Side-chain substitutions in a minibinder against the metallopeptidase ImmA

This site on ImmA, a metallopeptidase from Bacillota, mixes nonpolar side chains with charged groups and exposed loop backbone. A binder has to cover the greasy surface while compensating the polar groups for the water it displaces. Here a helical minibinder of 66 residues is varied by a script, and each variant is compared with the baseline, the best design up to that point. All structures and binding effects are computed, not measured, and may be mistaken.

Target sequence: MDIKKDVEHLIGSHNTNNPFIIANNLNIILIYSDMKNTLGFFNKYKRSKFIHLNNKIPDNLKNFVCAHELGHAIRHADMNTPFLKSHTLFSTDKIEREANTFAVELLMPDSLVKKSECSIYLLAMALGIPGKLADLKK

Starting binder: MTANEQGLAILQSTVRFLRKQGNPEVDALQAALDDFIERGASSEEIEKLGQRMSEALDDHLERFLQ

This is the structural model for those sequences.
Amino acid sequence: MDIKKDVEHLIGSHNTNNPFIIANNLNIILIYSDMKNTLGFFNKYKRSKFIHLNNKIPDNLKNFVCAHELGHAIRHADMNTPFLKSHTLFSTDKIEREANTFAVELLMPDSLVKKSECSIYLLAMALGIPGKLADLKK
Amino acid sequence: MTANEQGLAILQSTVRFLRKQGNPEVDALQAALDDFIERGASSEEIEKLGQRMSEALDDHLERFLQ
């Protein structure tokens, strides 16, 4: 399934690209805690989905981390997904690349790109997307 | 807003994040941005400074949780 098409449908269904609002609408539980060397992770427990976010995520990166874990919650819900760590944020593992692609497409939808007068790289930086990941935008 | 005006606004917002993070290059980056605003920088110059700021943000991630 095309990640971009899934994201576009998700935005339309929820009338927002805010990953925190979408997670809430999907009854995904957001847990904030202090974590060593970990920005966030997704897990299921019993019948509930959880997104865990580090309290110490840099402010400019909070939306990206939430969007990345939301990608796991939607596309990888029945898989063992890795913890998102600061030193492995740019992993080329297929599951992590899909979650990163999901986050880029969610935070930087085509409608926003078309309205912007600046390059996709500056726009990504403004939206808190790590610079090395801007090219995931299709 | 023009592409350059939008770009400069993004750079100014980014320097604020870098300052909050205690980035050691923040004063040099702010000085470069102030020069661009004063004299009117080209889109190429704005993109190159953006690249420097993006690298500075990424470098902070390696020090995350230390």

Mutations always refer to the binder, and residues of ImmA are marked as the target's.

The first variant carries Q6M and K48A. Q6, in helix 1, hydrogen-bonds to target S116 and the backbone of target E117 and C118, while K48, in helix 3, has no steady contact. Predicted binding is reduced. M6 only rests against target C118, and binder Q21 loses its hydrogen bond to target N60. A likely cost is that methionine cannot replace the amide's hydrogen bonds.

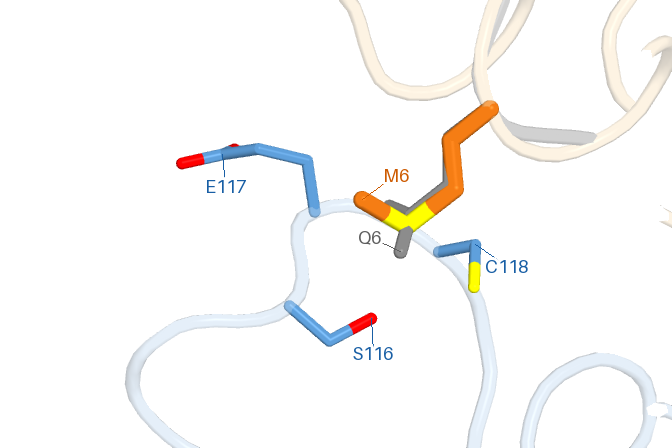
Q6M beside target S116, E117 and C118, with the old side chain in gray, the new one in orange and target residues in blue. Only one of the repeated predictions is pictured each time, with dashes for its possible hydrogen bonds; the text follows the consensus of the predictions, so the two can differ.

Q6R changes the same glutamine, together with T14S at a helix 1 contact with target M125. This variant is superior by the score and becomes the baseline. R6 hydrogen-bonds to the backbone of target S116, and S14 stays on target M125, now joined by binder M53. Arginine may suit this spot because it remains a hydrogen-bond donor, though neither mutation is tested alone.

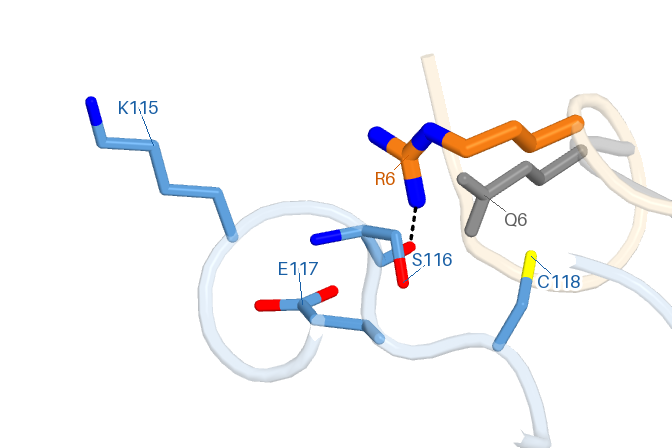
Q6R with target K115, S116, E117 and C118.

F17A removes a helix 1 ring lying against target N60, and I46W enlarges a helix 3 residue that grazes target L122. Predicted binding is greatly reduced, and no reliable complex emerges. Either lost surface coverage or crowding by tryptophan could be responsible.

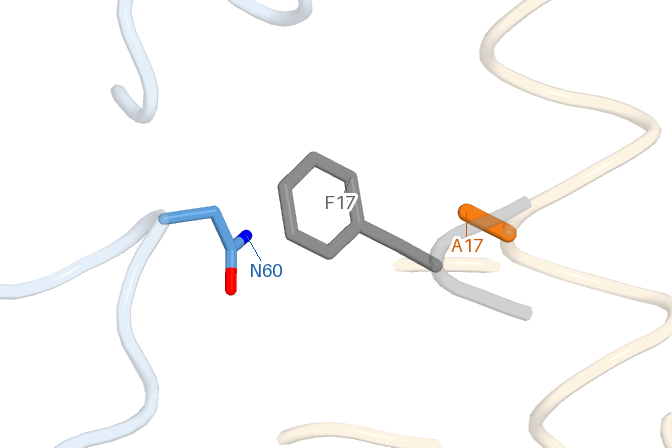
F17A next to target N60.

F17W alters that same ring, while L61T replaces a helix 3 leucine touching target L61, L89 and P130. Predicted binding is improved, and both mutations are kept. W17 covers target D59 and N60, T61 makes only glancing contacts, and the backbone of binder E62 gains a hydrogen bond to target S86. These gains plausibly outweigh the lost leucine packing.

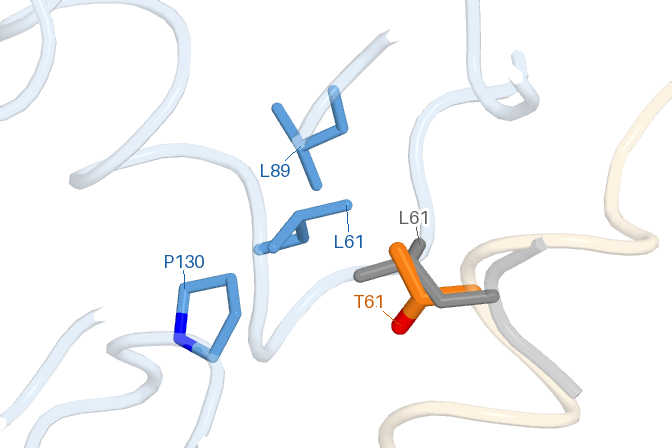
Binder L61T among target L61, L89 and P130.

Next come I10L and D58Y. I10, in helix 1, sits on target L122 and A126. D58, in helix 3, touches target F90 and P130 and hydrogen-bonds to the backbone of target G131 and K132. The pair is far inferior by the score, and its placement is uncertain. Tyrosine probably cannot reproduce the short carboxylate's backbone bonds, although altered branching at position 10 may also matter.

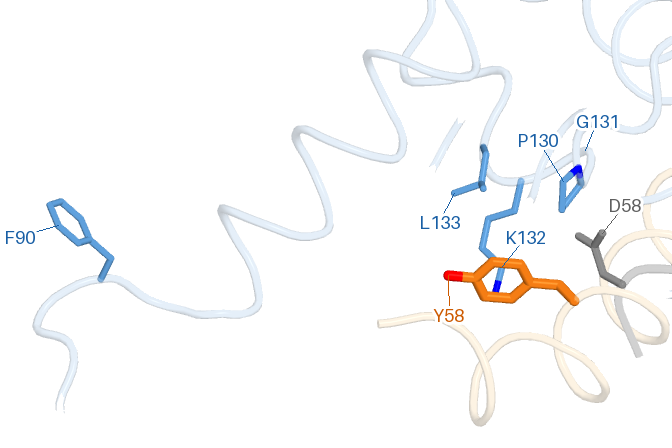
D58Y with target F90, P130, G131 and K132.

E47M replaces a helix 3 glutamate that hydrogen-bonds to target S119 and touches target L122. It comes with F64Q, at a loop residue lying across target L39, K56, I57 and P58. Predicted binding is sharply reduced, with no dependable structure. The exchange presumably sacrifices both a polar bond and a broad aromatic contact.

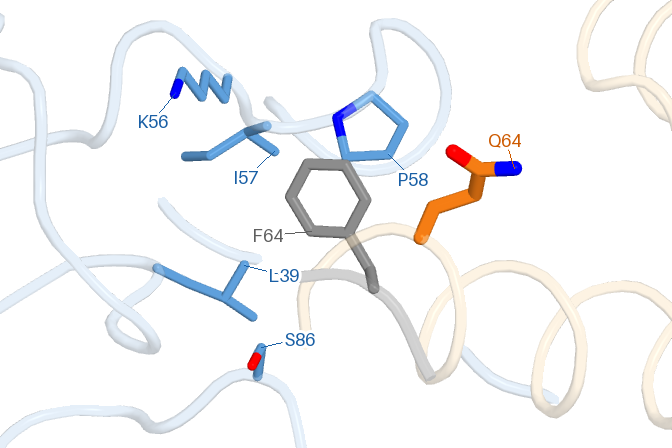
F64Q near target L39, K56, I57, P58 and S86.

F64W enlarges the same loop residue, and L57D changes a helix 3 leucine resting on target M125. By the score this variant is far inferior, and its contacts cannot be assigned. Burying a charge against methionine is probably costly, so tolerance for tryptophan at position 64 remains unknown.

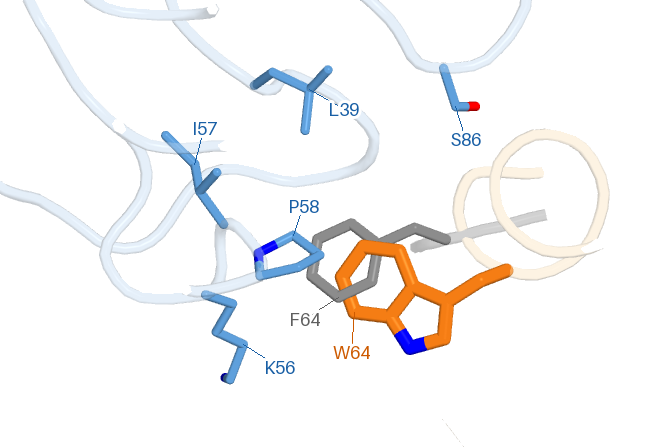
F64W near target L39, K56, I57, P58 and S86.

I10Y revisits the isoleucine on target L122 and A126, alongside S54N at a helix 3 serine that skims target M125 and G131. Predicted binding is greatly reduced, and the binder finds no convincing position. Tyrosine may be too large for the space, but an effect of asparagine cannot be excluded.

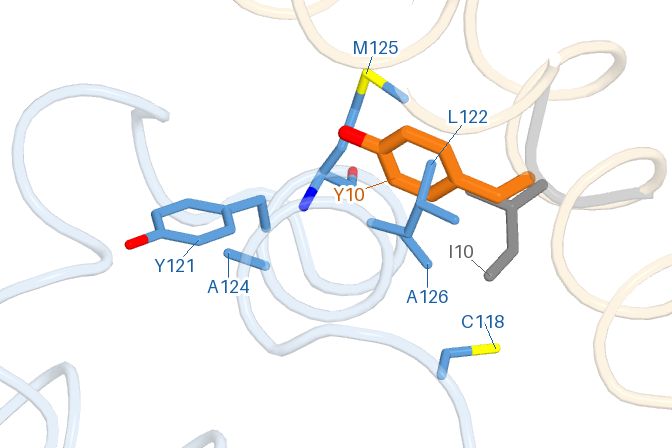
I10Y, laid onto the baseline's pose, with target C118, Y121, L122, M125 and A126.

L57Y alters the leucine on target M125. Its partner, E62D, shortens a helix 3 glutamate that touches target F90, forms a salt bridge with target K132 and bonds through its backbone to target S86. The result is far inferior by the score, with no trustworthy arrangement. The ring may crowd the interface, or the shorter acid may fail to reach the lysine.

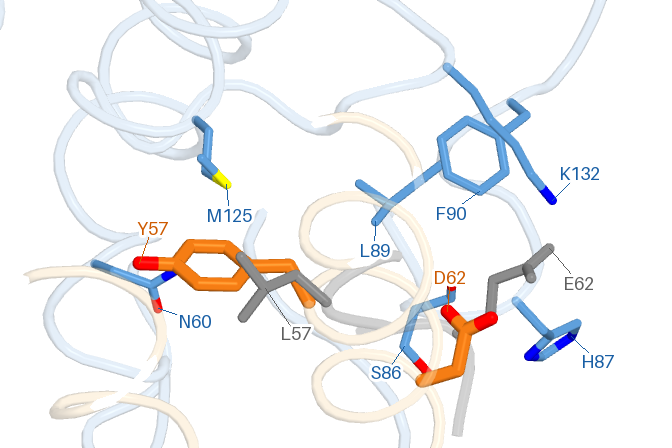
E62D and L57Y with target S86, F90, M125 and K132.

W17Q and Q21T change neighbors on helix 1, where W17 covers target D59 and N60 and Q21 brushes target P58 and N60. Predicted binding is reduced. Q17 touches and hydrogen-bonds to target N60, T21 has no lasting contact, and binder F64 loses its backbone bond to target S86. On this baseline, the new hydrogen bond apparently does not repay the losses.

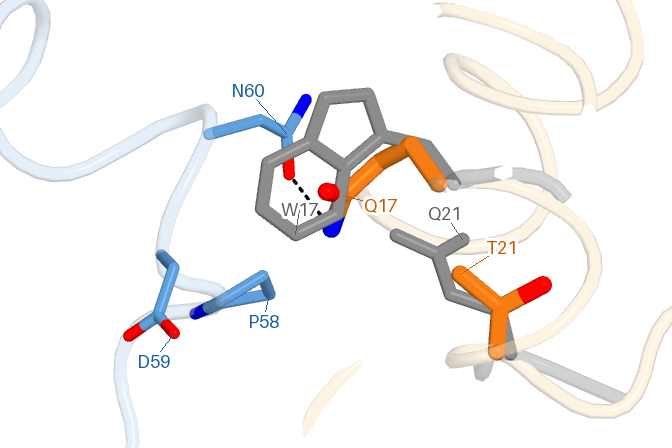
W17Q and Q21T facing target P58, D59 and N60.

S54L, E55K and T61Y all lie in helix 3. S54 skims target M125 and G131, E55 has no steady partner, and T61 lightly touches target L61, S86 and L89. The variant is superior by the score, and all three mutations enter the baseline. L54 fits against target Y121, M125 and G131, while K55 stays free. Y61 contacts target P58, N60, L61 and P130 and hydrogen-bonds to that asparagine. Binder I10 and L11 also reach target M125. The larger side chains probably fill space that serine and threonine leave open.

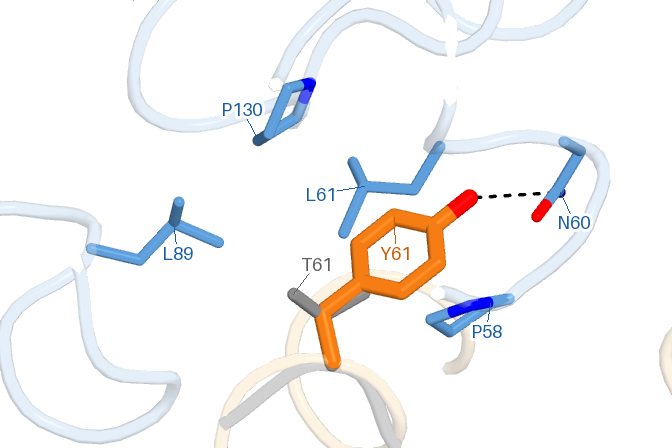
T61Y among target P58, N60, L61, L89 and P130.

In this baseline, W17 lies on target P58 and N60 and hydrogen-bonds to target D59, with which binder K20 forms a salt bridge. With W17N and K20A, predicted binding is essentially unchanged, and the baseline stays. N17 still touches target N60, whereas A20 has no stable contact. Both the large ring and the salt bridge seem dispensable here, perhaps because binder Y61 now serves the same region.

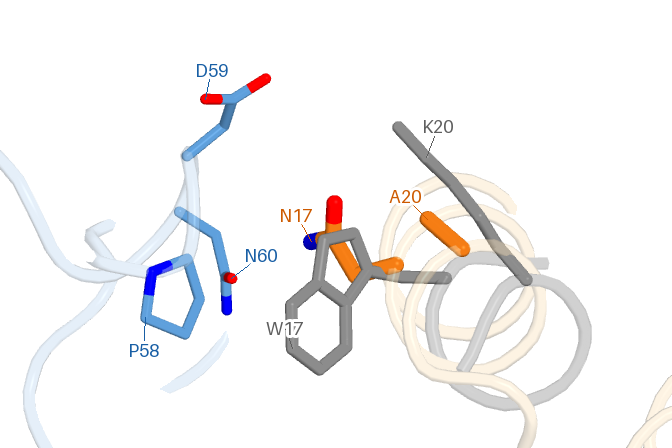
W17N and K20A facing target P58, D59 and N60.

S14M lengthens the serine on target M125, and K20H replaces the lysine paired with target D59. This combination is far inferior by the score and gives no reliable complex. Since the preceding variant tolerates losing the lysine, crowding at position 14 is the likelier explanation.

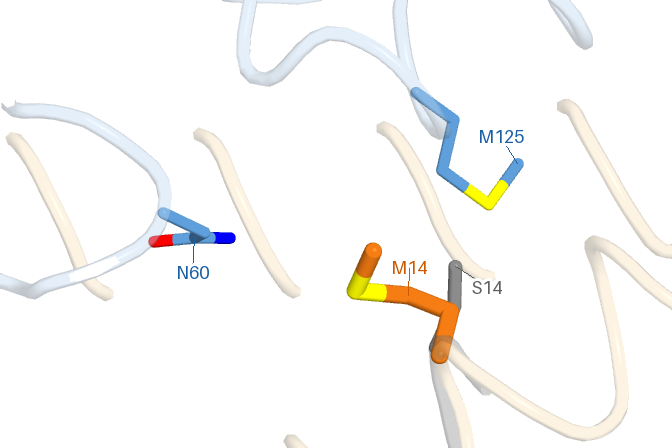
S14M with target N60 and M125.

N23A changes a loop residue without steady target contact, and Y61L replaces the tyrosine spanning target P58, N60, L61 and P130. Predicted binding is greatly reduced. The leucine reaches only target L61 and L89, and binder D58 loses contact with target P130. Loss of the tyrosine's reach and hydroxyl is the probable cause.

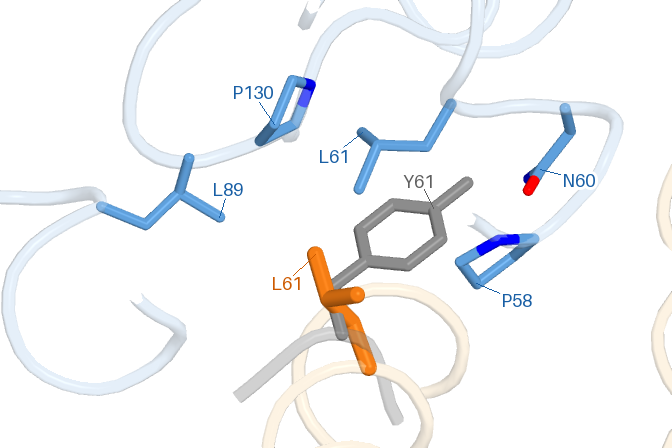
Y61L among target P58, N60, L61, L89 and P130.

W17N, at the tryptophan beside target P58, D59 and N60, is now combined with S13R in helix 1 and V26A in helix 2, neither at a steady contact. The variant proves far inferior by the score. N17 touches target N60, R13 grazes target A126, and binder R6 loses its packing against target S116 and C118. Because W17N is tolerated alongside K20A, the added arginine or a loosened binder core may be responsible.

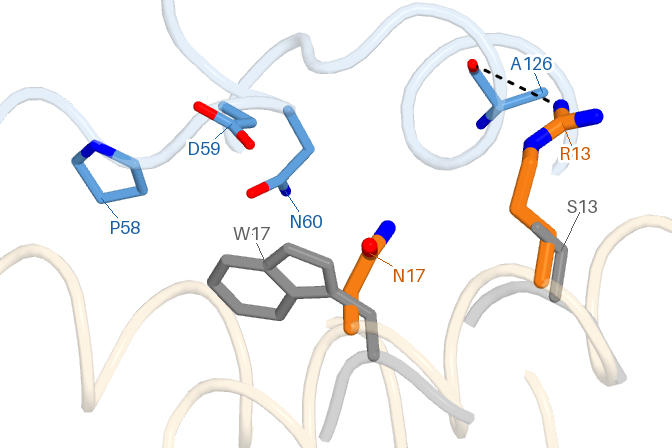
W17N and S13R with target P58, D59, N60 and A126.

M53I, at a helix 3 contact with target M125, accompanies Y61L, at the tyrosine bonded to target N60. Predicted binding is strongly reduced. I53 keeps its contact, but the leucine touches only target L61 and P130, and binder E62 loses its backbone bond to target S86. Two large losses sharing Y61L point to the tyrosine, although neither isolates it.

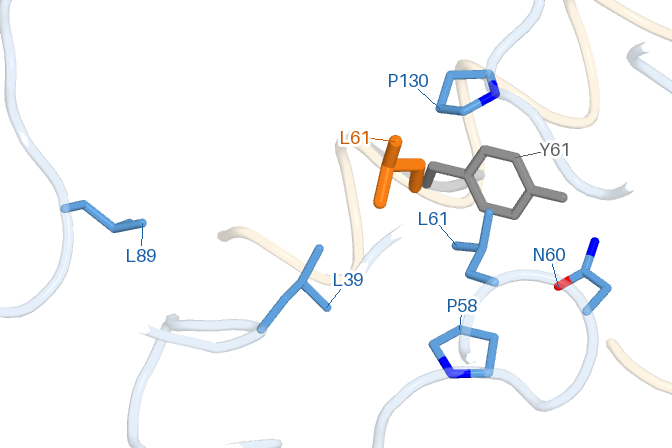
Y61L with target L39, P58, N60, L61, L89 and P130.

E47A, D58N and Y61W each alter a hydrogen-bonding residue: E47 bonds to target S119, D58 to the backbone of target G131 and K132, and Y61 to target N60. The score rates this variant far inferior, and its binding geometry is unresolved. Several polar links may be disrupted at once, and their shares cannot be separated.

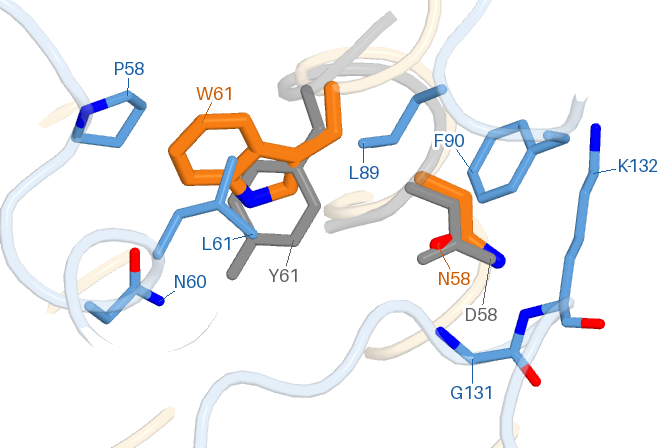
Y61W and D58N, laid onto the baseline's pose, with target P58, N60, L61, F90, G131 and K132.

Another variant combines A3H, R6L and R63V. A3, in helix 1, touches target E117, and R63, in helix 3, has no steady contact. R6 lies along target S116 and C118, bonds to the serine's backbone and forms a salt bridge with target E117. Predicted binding is reduced. H3 and L6 preserve the packing and V63 stays free, but the arginine's polar links disappear. As with Q6M, nonpolar contact alone seems insufficient there.

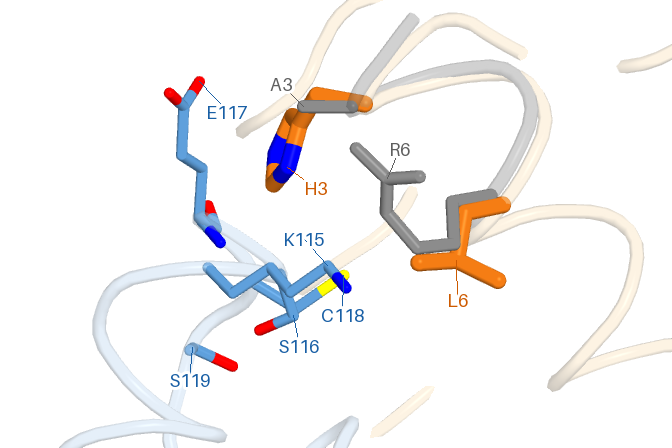
R6L and A3H beside target K115 through S119.

L54K replaces the leucine on target Y121, M125 and G131, and E62M replaces the glutamate engaging target S86, F90 and K132. Predicted binding is greatly reduced. K54 retains only target G131, and M62 only target F90. Putting a charge on a nonpolar patch and removing a salt bridge could both contribute.

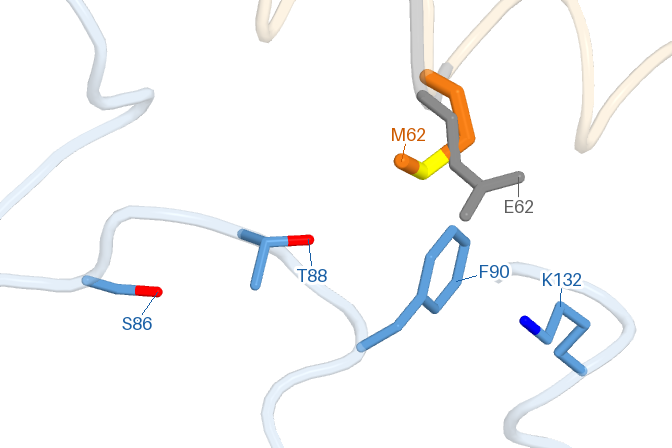
E62M with target S86, T88, F90 and K132.

The best design overall carries Q6R, T14S, F17W, S54L, E55K and L61Y, the last by way of threonine. It is far superior to the starting binder by the score, and its interface is modelled with confidence.

Final binder: MTANERGLAILQSSVRWLRKQGNPEVDALQAALDDFIERGASSEEIEKLGQRMLKALDDHYERFLQ

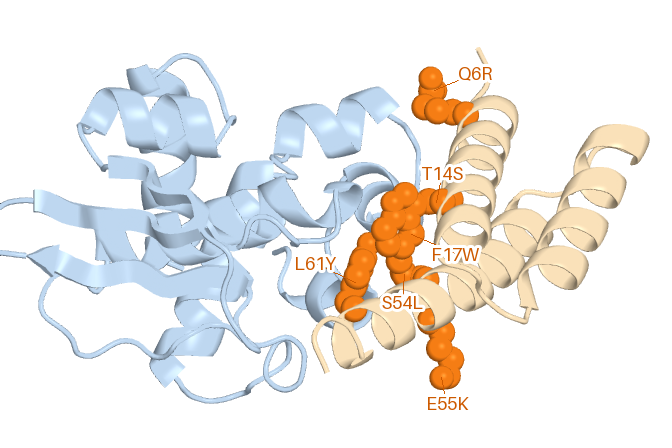
The whole final complex, with the target in pale blue, the binder in pale orange and side chains that differ from the start as orange spheres.

The predictions favor a binder that surrounds target M125 with nonpolar side chains, here I10, L11, M53, L54 and L57, with a small residue at position 14. They favor tyrosine at binder position 61, where it both packs and hydrogen-bonds to target N60, and phenylalanine at 64 against target K56 to P58. The preferred polar partners are arginine at 6 for target S116 and E117, glutamate at 47 for target S119, aspartate at 58 for the backbone of target G131 and K132, and glutamate at 62 for target K132. Binder positions 17 and 20 appear more forgiving once L54 and Y61 are present. With the caution that every mutation is tested in combination, the predictions argue against bulkier residues at 10, 14 and 57, charges at 54 and 57, leucine in place of Y61, and nonpolar replacements at 6, 47 and 62.